# Varying a minibinder against a bacterial CheW-like domain

The target is a bacterial CheW-like domain-containing protein.

Target sequence: MEFVLFIVGSIHFGIKLEDVIEIFDAPQMIGHRFLFRDNDLDVVYLSALFGIEDDFGQPQGDSISGRIATTEKKNIIVSRINGVEKAVVVDNVSEIKRIEPSQIKKLPELIQSLVRAKCFWGAVKEGDRLRLLVDMNGLE

Starting minibinder, 83 residues: MLKELYKKNPKNKEEAKKLLKEIKKKVKEEDKEFYEELIKIVDEGDDEETLEKLLKKIKDFMKKKKRKNMIRLIVAVLLVYIP

A model of the two together, with the target as the first chain:
């Protein structure tokens, strides 16, 4: 099974390639809408949705607009989310990689109770690191 | 069973501590003590009681801060817990 591997806030994620329509390099700042094939798509910042920027509570930059404080290059993943195309902003798309089902570990129920979003359905051990597998339809 | 996997994977313990220390460096001063406590629990503990202590402290902290997702912290716990 092939996955698009990406990073948000130094956390490693993966989504199924079949859920990805297209991937773009994005400017450091984009608006609330993204033009794709004559359609204005809603923009979703995974860092905000996952509360990753809130994990740190940045000492000098705690504002909700904190996503603007980073100068790092970003990528946009255009994906269909519950029947609606959206532009999903991530920090970096790393690669496309085949991952065998036997490599995927289920998330324990107790751990899932700590995460309100039901989008994380598995994890893959990559050496000493862990990659979380995301179902884009569970982002709600 | 999960205790046995945790004990058999000392690298997971060290990687979990490393991630918690990275988080601690970047958080507000008022939150650093929480992460220091988690690091101590991971460092000293070696069983399912340790995991329960971690999860309870994390849950209480999330309620106190009105946080609903703390993905980096969840990854650290998963590293301790997943073989």
């Amino acid at each position: 099974m092939e996955f698009v591997l990406f990073i948000v806030g130094s956390i490693h994620f993966g989504i199924k390639l079949e859920d990805v329509i297209e991937i773009f390099d994005a400017p450091q700042m984009i608006g609330h809408r993204f033009l794709f094939r004559d359609n204005d798509l809603d923009v979703v910042y995974l860092s905000a949705l996952f509360g990753i920027e809130d994990d740190f509570g940045q000492p000098q930059g705690d504002s909700i607009s904190g996503r603007i404080a980073t100068t790092e290059k970003k990528n946009i993943i255009v994906s269909r989310i519950n029947g609606v195309e959206k532009a999903v902003v991530v920090d970096n798309v790393s690669e496309i990689k085949r991952i065998e089902p036997s490599q995927i570990k289920k998330l324990p129920e107790l751990i899932q109770s700590l995460v309100r979003a039901k989008c994380f359905w598995g994890a893959v051990k990559e050496g000493d690191r862990l990659r979380l597998l995301v179902d884009m339809n569970g982002l709600e | 069973m999960l205790k046995e996997l945790y004990k058999k994977n000392p690298k997971n313990k060290e990687e979990a501590k490393k991630l918690l220390k990275e988080i601690k460096k970047k958080v507000k001063e008022e939150d650093k003590e929480f992460y220091e406590e988690l690091i101590k629990i991971v460092d000293e503990g070696d069983d399912e009681e340790t995991l329960e202590k971690l999860l309870k402290k994390i849950k209480d902290f999330m309620k106190k801060k009105k946080r609903k997702n703390m993905i980096r912290l969840i990854v650290a716990v998963l590293l301790v817990y997943i073989p």

Every structure and every effect on binding described here comes from computation, with no experimental measurement behind it.

## The binder's loops

What happens when the binder's methionine 70 changes to histidine?

Prediction: The modelled interface is essentially unchanged. Met70, in the loop before helix 5, only grazes the target's Asp55, while histidine forms a hydrogen bond to it. That bond brings no clear gain, so the starting design remains the template, the best design so far and the basis for the next variant.

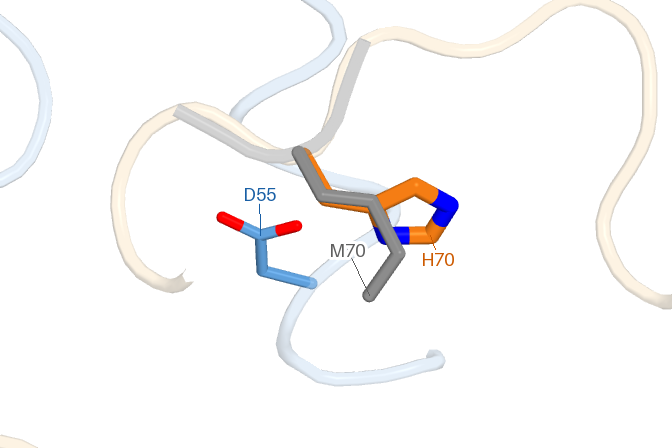
Methionine 70 to histidine beside Asp55, with the old side chain gray, the new one orange and target residues blue. Only one of the repeated predictions is pictured each time, with dashes for its possible hydrogen bonds; the description keeps to bonds found in a majority of the models.

What about arginine 67 to tyrosine, in the same loop?

Prediction: The modelled interface holds level, and the template stays. Arg67 forms a salt bridge with the target's Asp55 and a hydrogen bond to the backbone of Asp54. Tyrosine makes no lasting contact, and the binder's Arg72 also loses its bridge to Asp55. These charge pairs appear dispensable here.

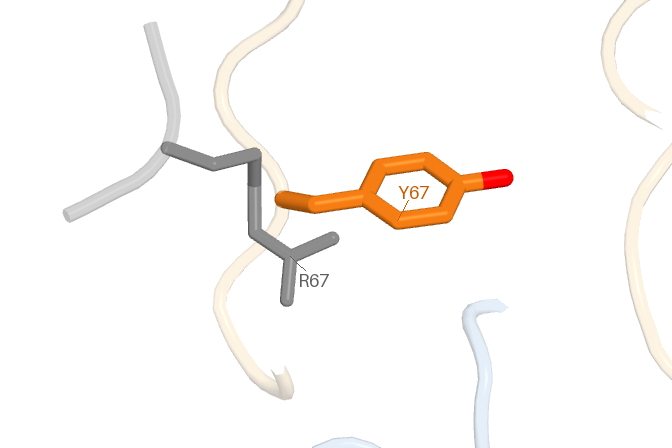
Arginine 67 to tyrosine, with the old binder overlaid on the new pose and no target residue close enough to draw.

How does the binder respond to asparagine 12 to phenylalanine with isoleucine 82 to glycine?

Prediction: The modelled interface deteriorates, and both replacements are dropped. In the template, Asn12 hydrogen-bonds to the target's Lys125 and Ile82 rests against its Lys105. Phenylalanine cannot make that bond and glycine has no side chain to pack, so either could be responsible. The variant has no reliable pose to inspect.

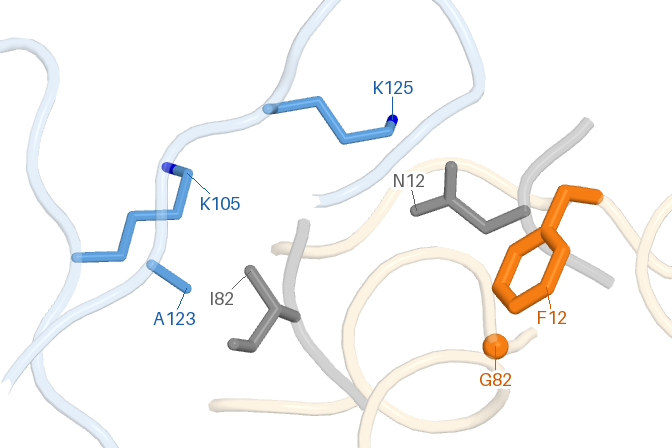
Asparagine 12 to phenylalanine and isoleucine 82 to glycine, overlaid on the earlier pose near target Lys105, Ala123 and Lys125.

What follows from asparagine 69 to phenylalanine plus isoleucine 71 to tyrosine?

Prediction: This pair makes the modelled interface deteriorate and is not kept. Asn69 lightly brushes the target, while Ile71, on helix 5, sits against the target's Phe50 and Phe120. A bulky loop residue or a hydroxyl among hydrophobic groups might fit poorly, but the placement is too uncertain to tell.

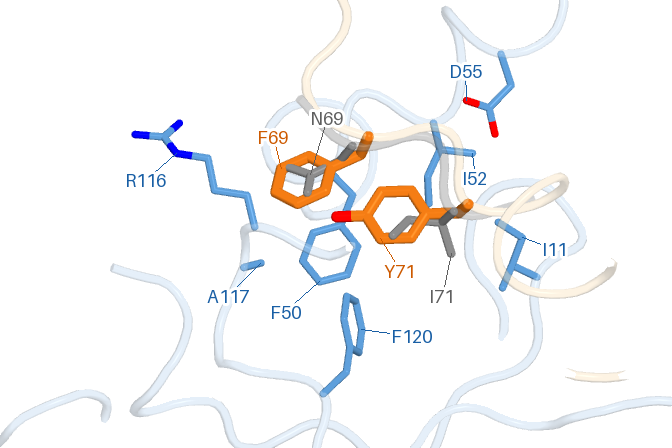
Asparagine 69 to phenylalanine and isoleucine 71 to tyrosine, near target Phe50, Ile52, Asp55 and Phe120.

## The helices and their seating on the target

What do glutamate 33 to lysine and leucine 54 to methionine do together?

Prediction: The modelled interface improves, and this variant becomes the template. Neither position, on binder helices 3 and 4 respectively, touches the target steadily before or after. The pose shifts, bringing the binder's Leu51 and Leu55 onto the target's Pro108 and Ile71 onto its Val115. The binder's Glu15 also leaves the like-charged target Asp128, though Asn12 loses its hydrogen bond. The benefit seems indirect and cannot be assigned to either replacement.

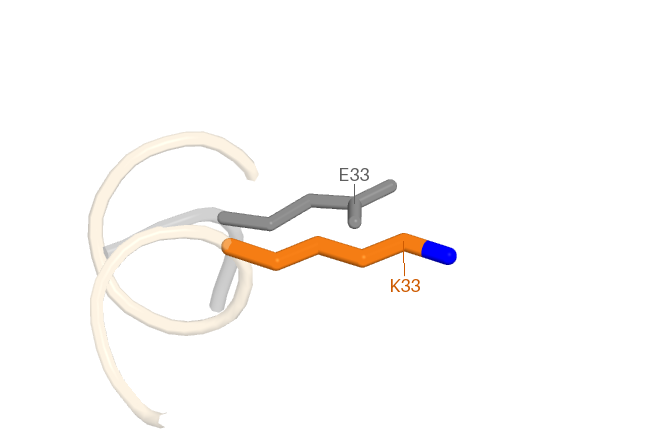
Glutamate 33 to lysine, with the old binder overlaid on the new pose and no target residue within drawing range.

Next, what of methionine 1 to glutamine with isoleucine 23 to methionine?

Prediction: There is no real change in the modelled interface, so the template stands. Position 1 stays clear of the target. On helix 2, Met23 reaches the target's Asp55 and Phe56, which the template's Ile23 does not. However, the pose moves and the new Pro108 packing disappears, so gains and losses may cancel.

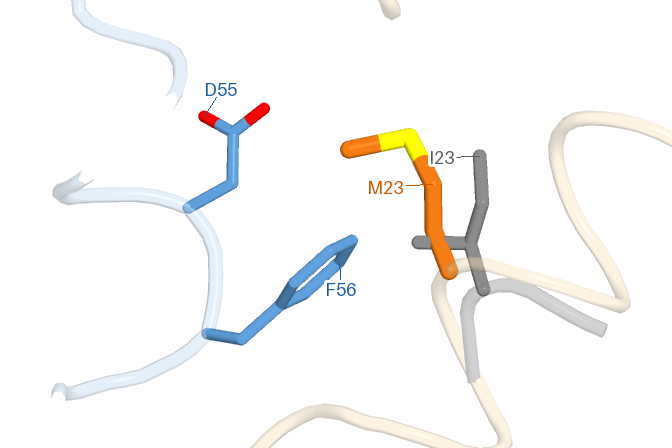
Isoleucine 23 to methionine near target Asp55 and Phe56, with the old binder overlaid on the new pose.

How do lysine 3 to arginine and isoleucine 71 to valine fare?

Prediction: The modelled interface deteriorates, and neither is carried forward. Lys3, on helix 1, has a salt bridge to the target's Asp55 that arginine fails to keep. The smaller Val71 retains the target's Phe120 and meets Phe13 and Phe50, but gives up Ile11, Ile52 and Val115. The shifted pose also costs helix 4 its contacts with the target's Pro108 and Ile111. Either replacement could lie behind this.

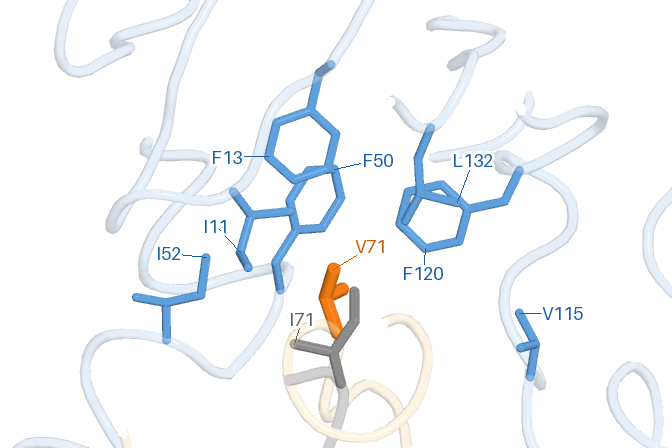
Isoleucine 71 to valine among target Ile11, Phe13, Phe50, Ile52, Val115 and Phe120.

What happens with valine 75 to tyrosine, further along helix 5?

Prediction: The modelled interface stays about the same, as does the template. Val75 touches the target's Leu130. Tyrosine extends to Ile11 and Leu132 and hydrogen-bonds to the Leu130 backbone. Meanwhile the binder's Ile71, Leu78 and Leu79 each lose some packing, which may offset the gain.

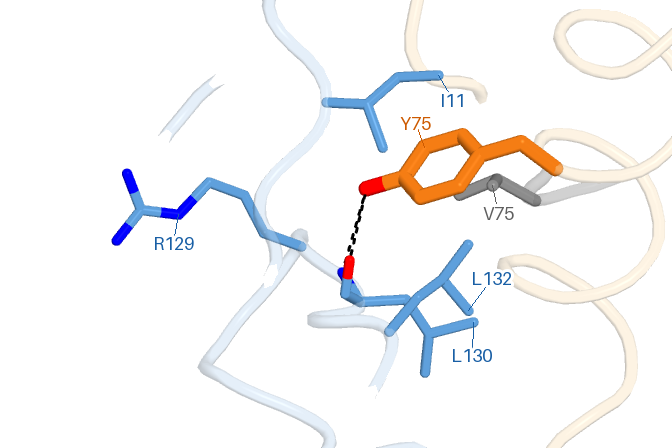
Valine 75 to tyrosine beside target Ile11, Arg129, Leu130 and Leu132.

And lysine 11 to arginine combined with leucine 55 to glutamate?

Prediction: The modelled interface deteriorates sharply, with no dependable pose, and the pair is discarded. The binder's Lys11 forms a salt bridge with the target's Asp128, and its Leu55 nestles against the target's Pro108, Leu110, Ile111 and Leu114. Arginine preserves the charge, whereas glutamate brings a charge to a greasy surface. Glutamate is therefore the likelier cause, though it is not tested alone.

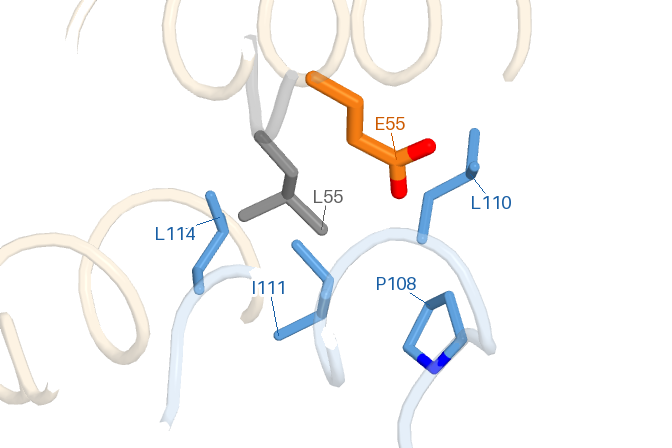
Leucine 55 to glutamate facing target Pro108, Leu110, Ile111 and Leu114.

## Helix 5 and its surroundings

What comes of asparagine 69 to serine with isoleucine 71 to phenylalanine?

Prediction: The modelled interface improves, making this the new template. Ser69 keeps asparagine's contact with the target's Gly51 and adds a hydrogen bond to its backbone. Phe71 retains the target's Ile11, Ile52, Val115 and Phe120 and also reaches Phe13 and Leu132. A large nonpolar ring plausibly fills this pocket better, although the serine may share the credit.

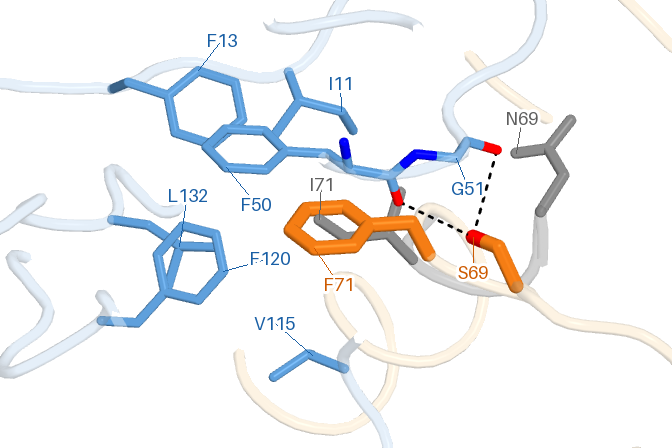
Asparagine 69 to serine and isoleucine 71 to phenylalanine, with target Ile11, Phe13, Gly51, Phe120 and Leu132.

What does lysine 13 to arginine do on the binder's helix 2?

Prediction: A large deterioration of the modelled interface follows, and lysine stays. Neither side chain has a steady target contact. Elsewhere, the Pro108 packing and Ser69's hydrogen bond vanish, and the binder's Glu15 again approaches the target's Asp128. Local contacts do not explain why so mild a replacement has these effects.

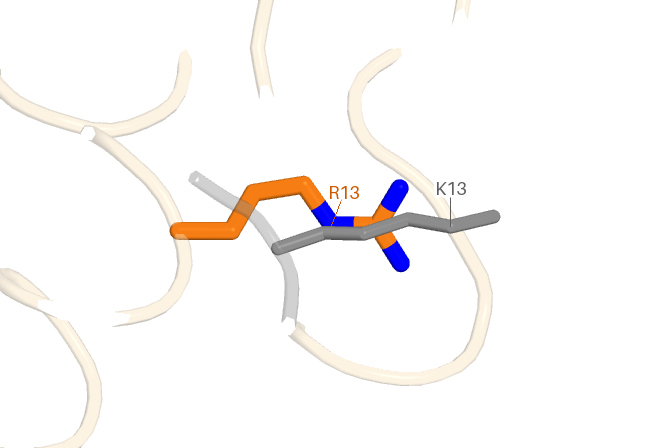
Lysine 13 to arginine, with no target residue near enough to show.

How does valine 75 to tyrosine fare on the current template?

Prediction: Here the modelled interface improves, and Tyr75 joins the template. Like valine, it packs against the target's Ile11 and Leu130, but it adds a hydrogen bond to the Leu130 backbone. Phe71 trades the target's Val115 for Phe50, and the binder gains a Lys11 salt bridge to Asp128 and a Met70 backbone bond to Asp55. The same replacement was neutral before Ser69 and Phe71 arrived, suggesting that its value depends on how its neighbours seat the helix.

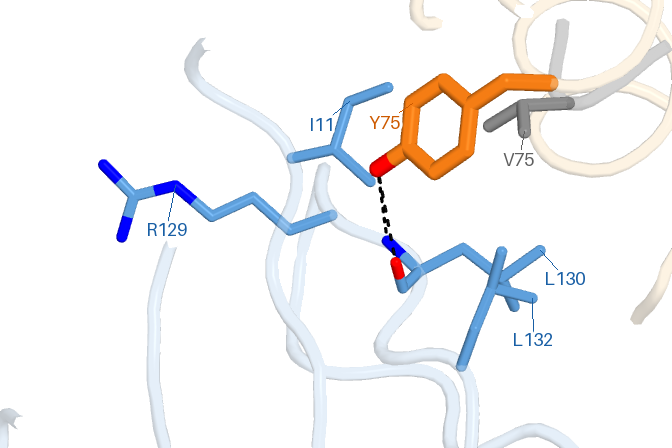
Valine 75 to tyrosine, with target Ile11, Arg129, Leu130 and Leu132 around it.

## The rim around Asp55, Phe56 and Asp128

What is the effect of lysine 3 to glutamate with arginine 67 to histidine?

Prediction: The modelled interface deteriorates, leaving the template in place. Position 3 lies against the target's Phe56 with either side chain, but histidine loses Arg67's hydrogen bond to the target's Asp55 backbone. Both replacements reduce positive charge near an acidic stretch, which may matter, although the starting design tolerated losing Arg67.

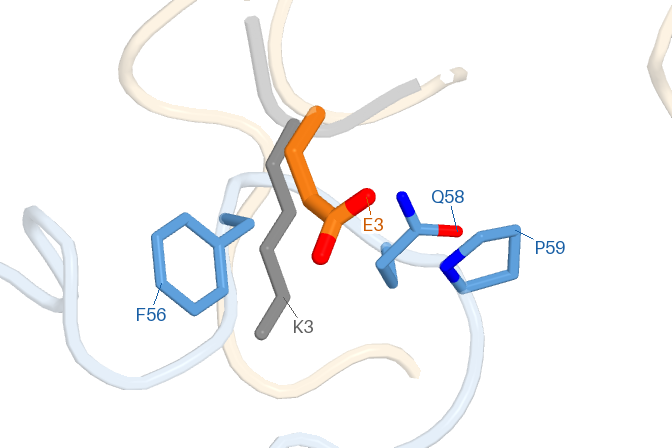
Lysine 3 to glutamate near target Phe56, Gln58 and Pro59.

What about lysine 11 to histidine with proline 83 to aspartate?

Prediction: The modelled interface deteriorates markedly, and neither is retained. His11 still touches the target's Asp128, but without the salt bridge. Position 83 only skims the target's Lys105 and Lys125 either way. Backbone hydrogen bonds from the binder's Met70 and Leu79 also go, so the damage may extend beyond the lost charge pair.

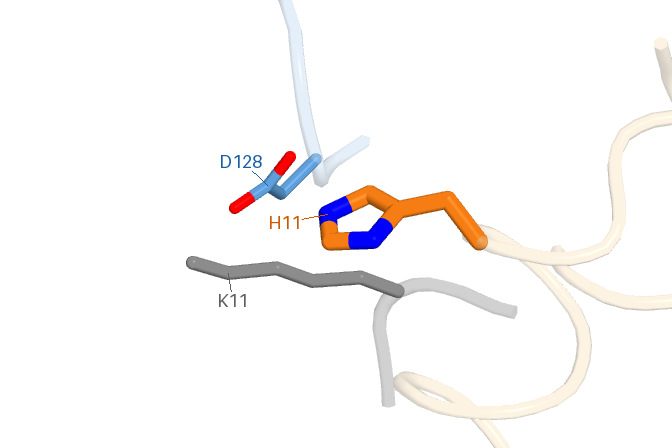
Lysine 11 to histidine beside target Asp128.

How does the binder take lysine 56 to isoleucine plus serine 69 to arginine?

Prediction: With these, the modelled interface deteriorates, and the template is unchanged. Ile56 packs against the target's Leu110, which lysine only grazes. Arg69 swaps serine's backbone bond at the target's Gly51 for one at Ala48 and forms a salt bridge with Asp54, but sits close to the positive Arg116. That repulsion, and the lost bond from the binder's Lys59 to the target's Ser113, may outweigh the additions.

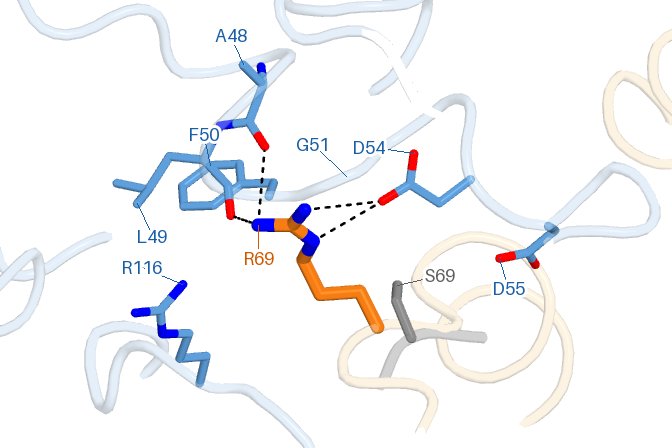
Serine 69 to arginine near target Ala48, Gly51, Asp54 and Arg116.

What results from lysine 11 to isoleucine and arginine 67 to alanine?

Prediction: The modelled interface deteriorates severely, no trustworthy pose emerges, and the variant is set aside. These nonpolar side chains can reproduce neither Lys11's salt bridge to the target's Asp128 nor the hydrogen bonding that arginine offers near its Asp55. Their separate costs are unknown.

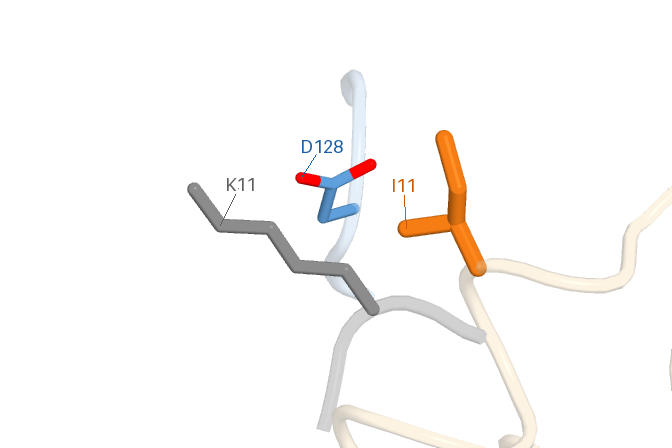
Lysine 11 to isoleucine next to target Asp128.

What happens with tyrosine 6 to arginine and lysine 68 to alanine?

Prediction: The modelled interface suffers a steep deterioration, so both are dropped. Tyr6, on helix 1, packs against the target's Phe56. Arginine loses that contact, as does the nearby Lys3. Position 68 is only marginally near the target's Arg116 with either residue, so the lost aromatic packing is the more plausible cause.

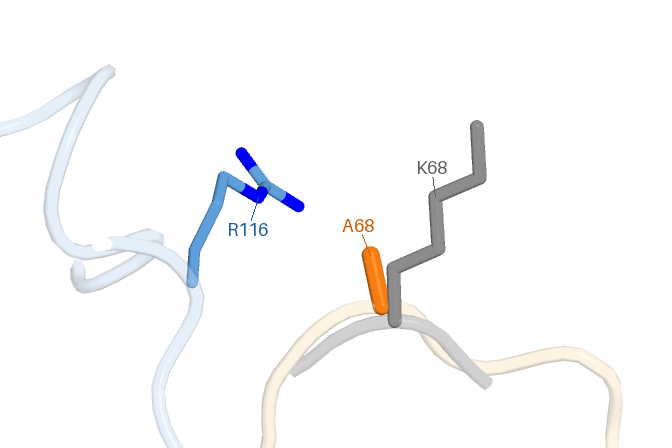
Lysine 68 to alanine near target Arg116.

What does glutamate 22 to lysine do on helix 2?

Prediction: The modelled interface deteriorates greatly, and glutamate is kept. Neither residue steadily contacts the target, yet the binder's Lys3, Lys11 and Leu55 lose their interactions with the target's Phe56, Asp128 and Ile111, respectively. The charge reversal may disturb the binder's own helices, but the contacts do not establish a cause.

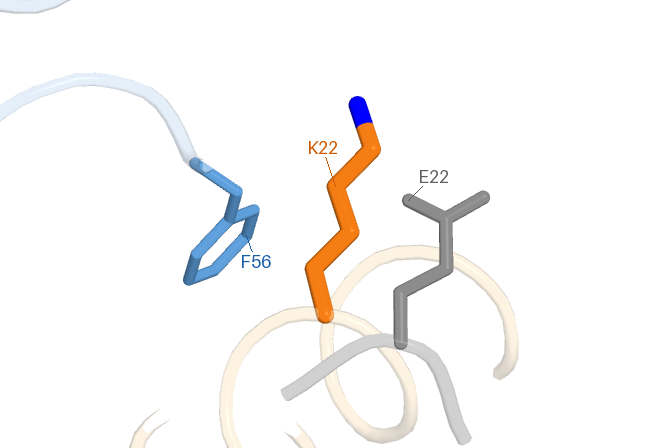
Glutamate 22 to lysine near target Phe56, with the old binder overlaid on the new pose.

## What the target wants from a binder

The best design carries glutamate 33 to lysine, leucine 54 to methionine, asparagine 69 to serine, isoleucine 71 to phenylalanine and valine 75 to tyrosine. Its modelled interface is confidently predicted and far better than the starting one.

Best design: MLKELYKKNPKNKEEAKKLLKEIKKKVKEEDKKFYEELIKIVDEGDDEETLEKMLKKIKDFMKKKKRKSMFRLIYAVLLVYIP

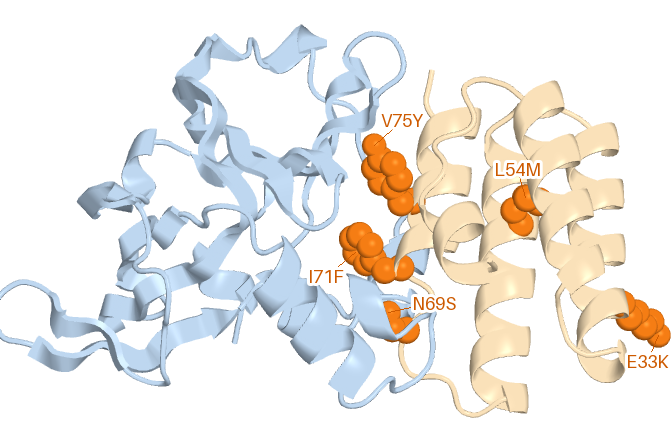
The final complex, with the target pale blue, the binder pale orange and side chains that differ from the start as orange spheres.

The predictions favor a hydrophobic centre built on binder helices 4 and 5. Position 71 suits phenylalanine, lodged among the target's Ile11, Phe13, Phe50, Ile52, Phe120 and Leu132. With Phe71 and Ser69 present, position 75 suits tyrosine, which both packs and bonds to the target's Leu130. The binder's nonpolar Leu51, Leu55, Ile74 and Leu78 cover the target's surface from Leu107 to Leu114.

At the rim, the predictions favor a small polar residue at binder position 69 for the target's Gly51 backbone, an aromatic at 6 against its Phe56, and lysine at 11 opposite its Asp128. Much of this evidence comes from paired replacements, so individual preferences are tentative.

They argue against a charge at binder position 55, valine or tyrosine at 71, and bulky residues at 69. Positions away from the target also need care: replacing the binder's Lys13 or Glu22 alone is enough to make the modelled interface deteriorate sharply.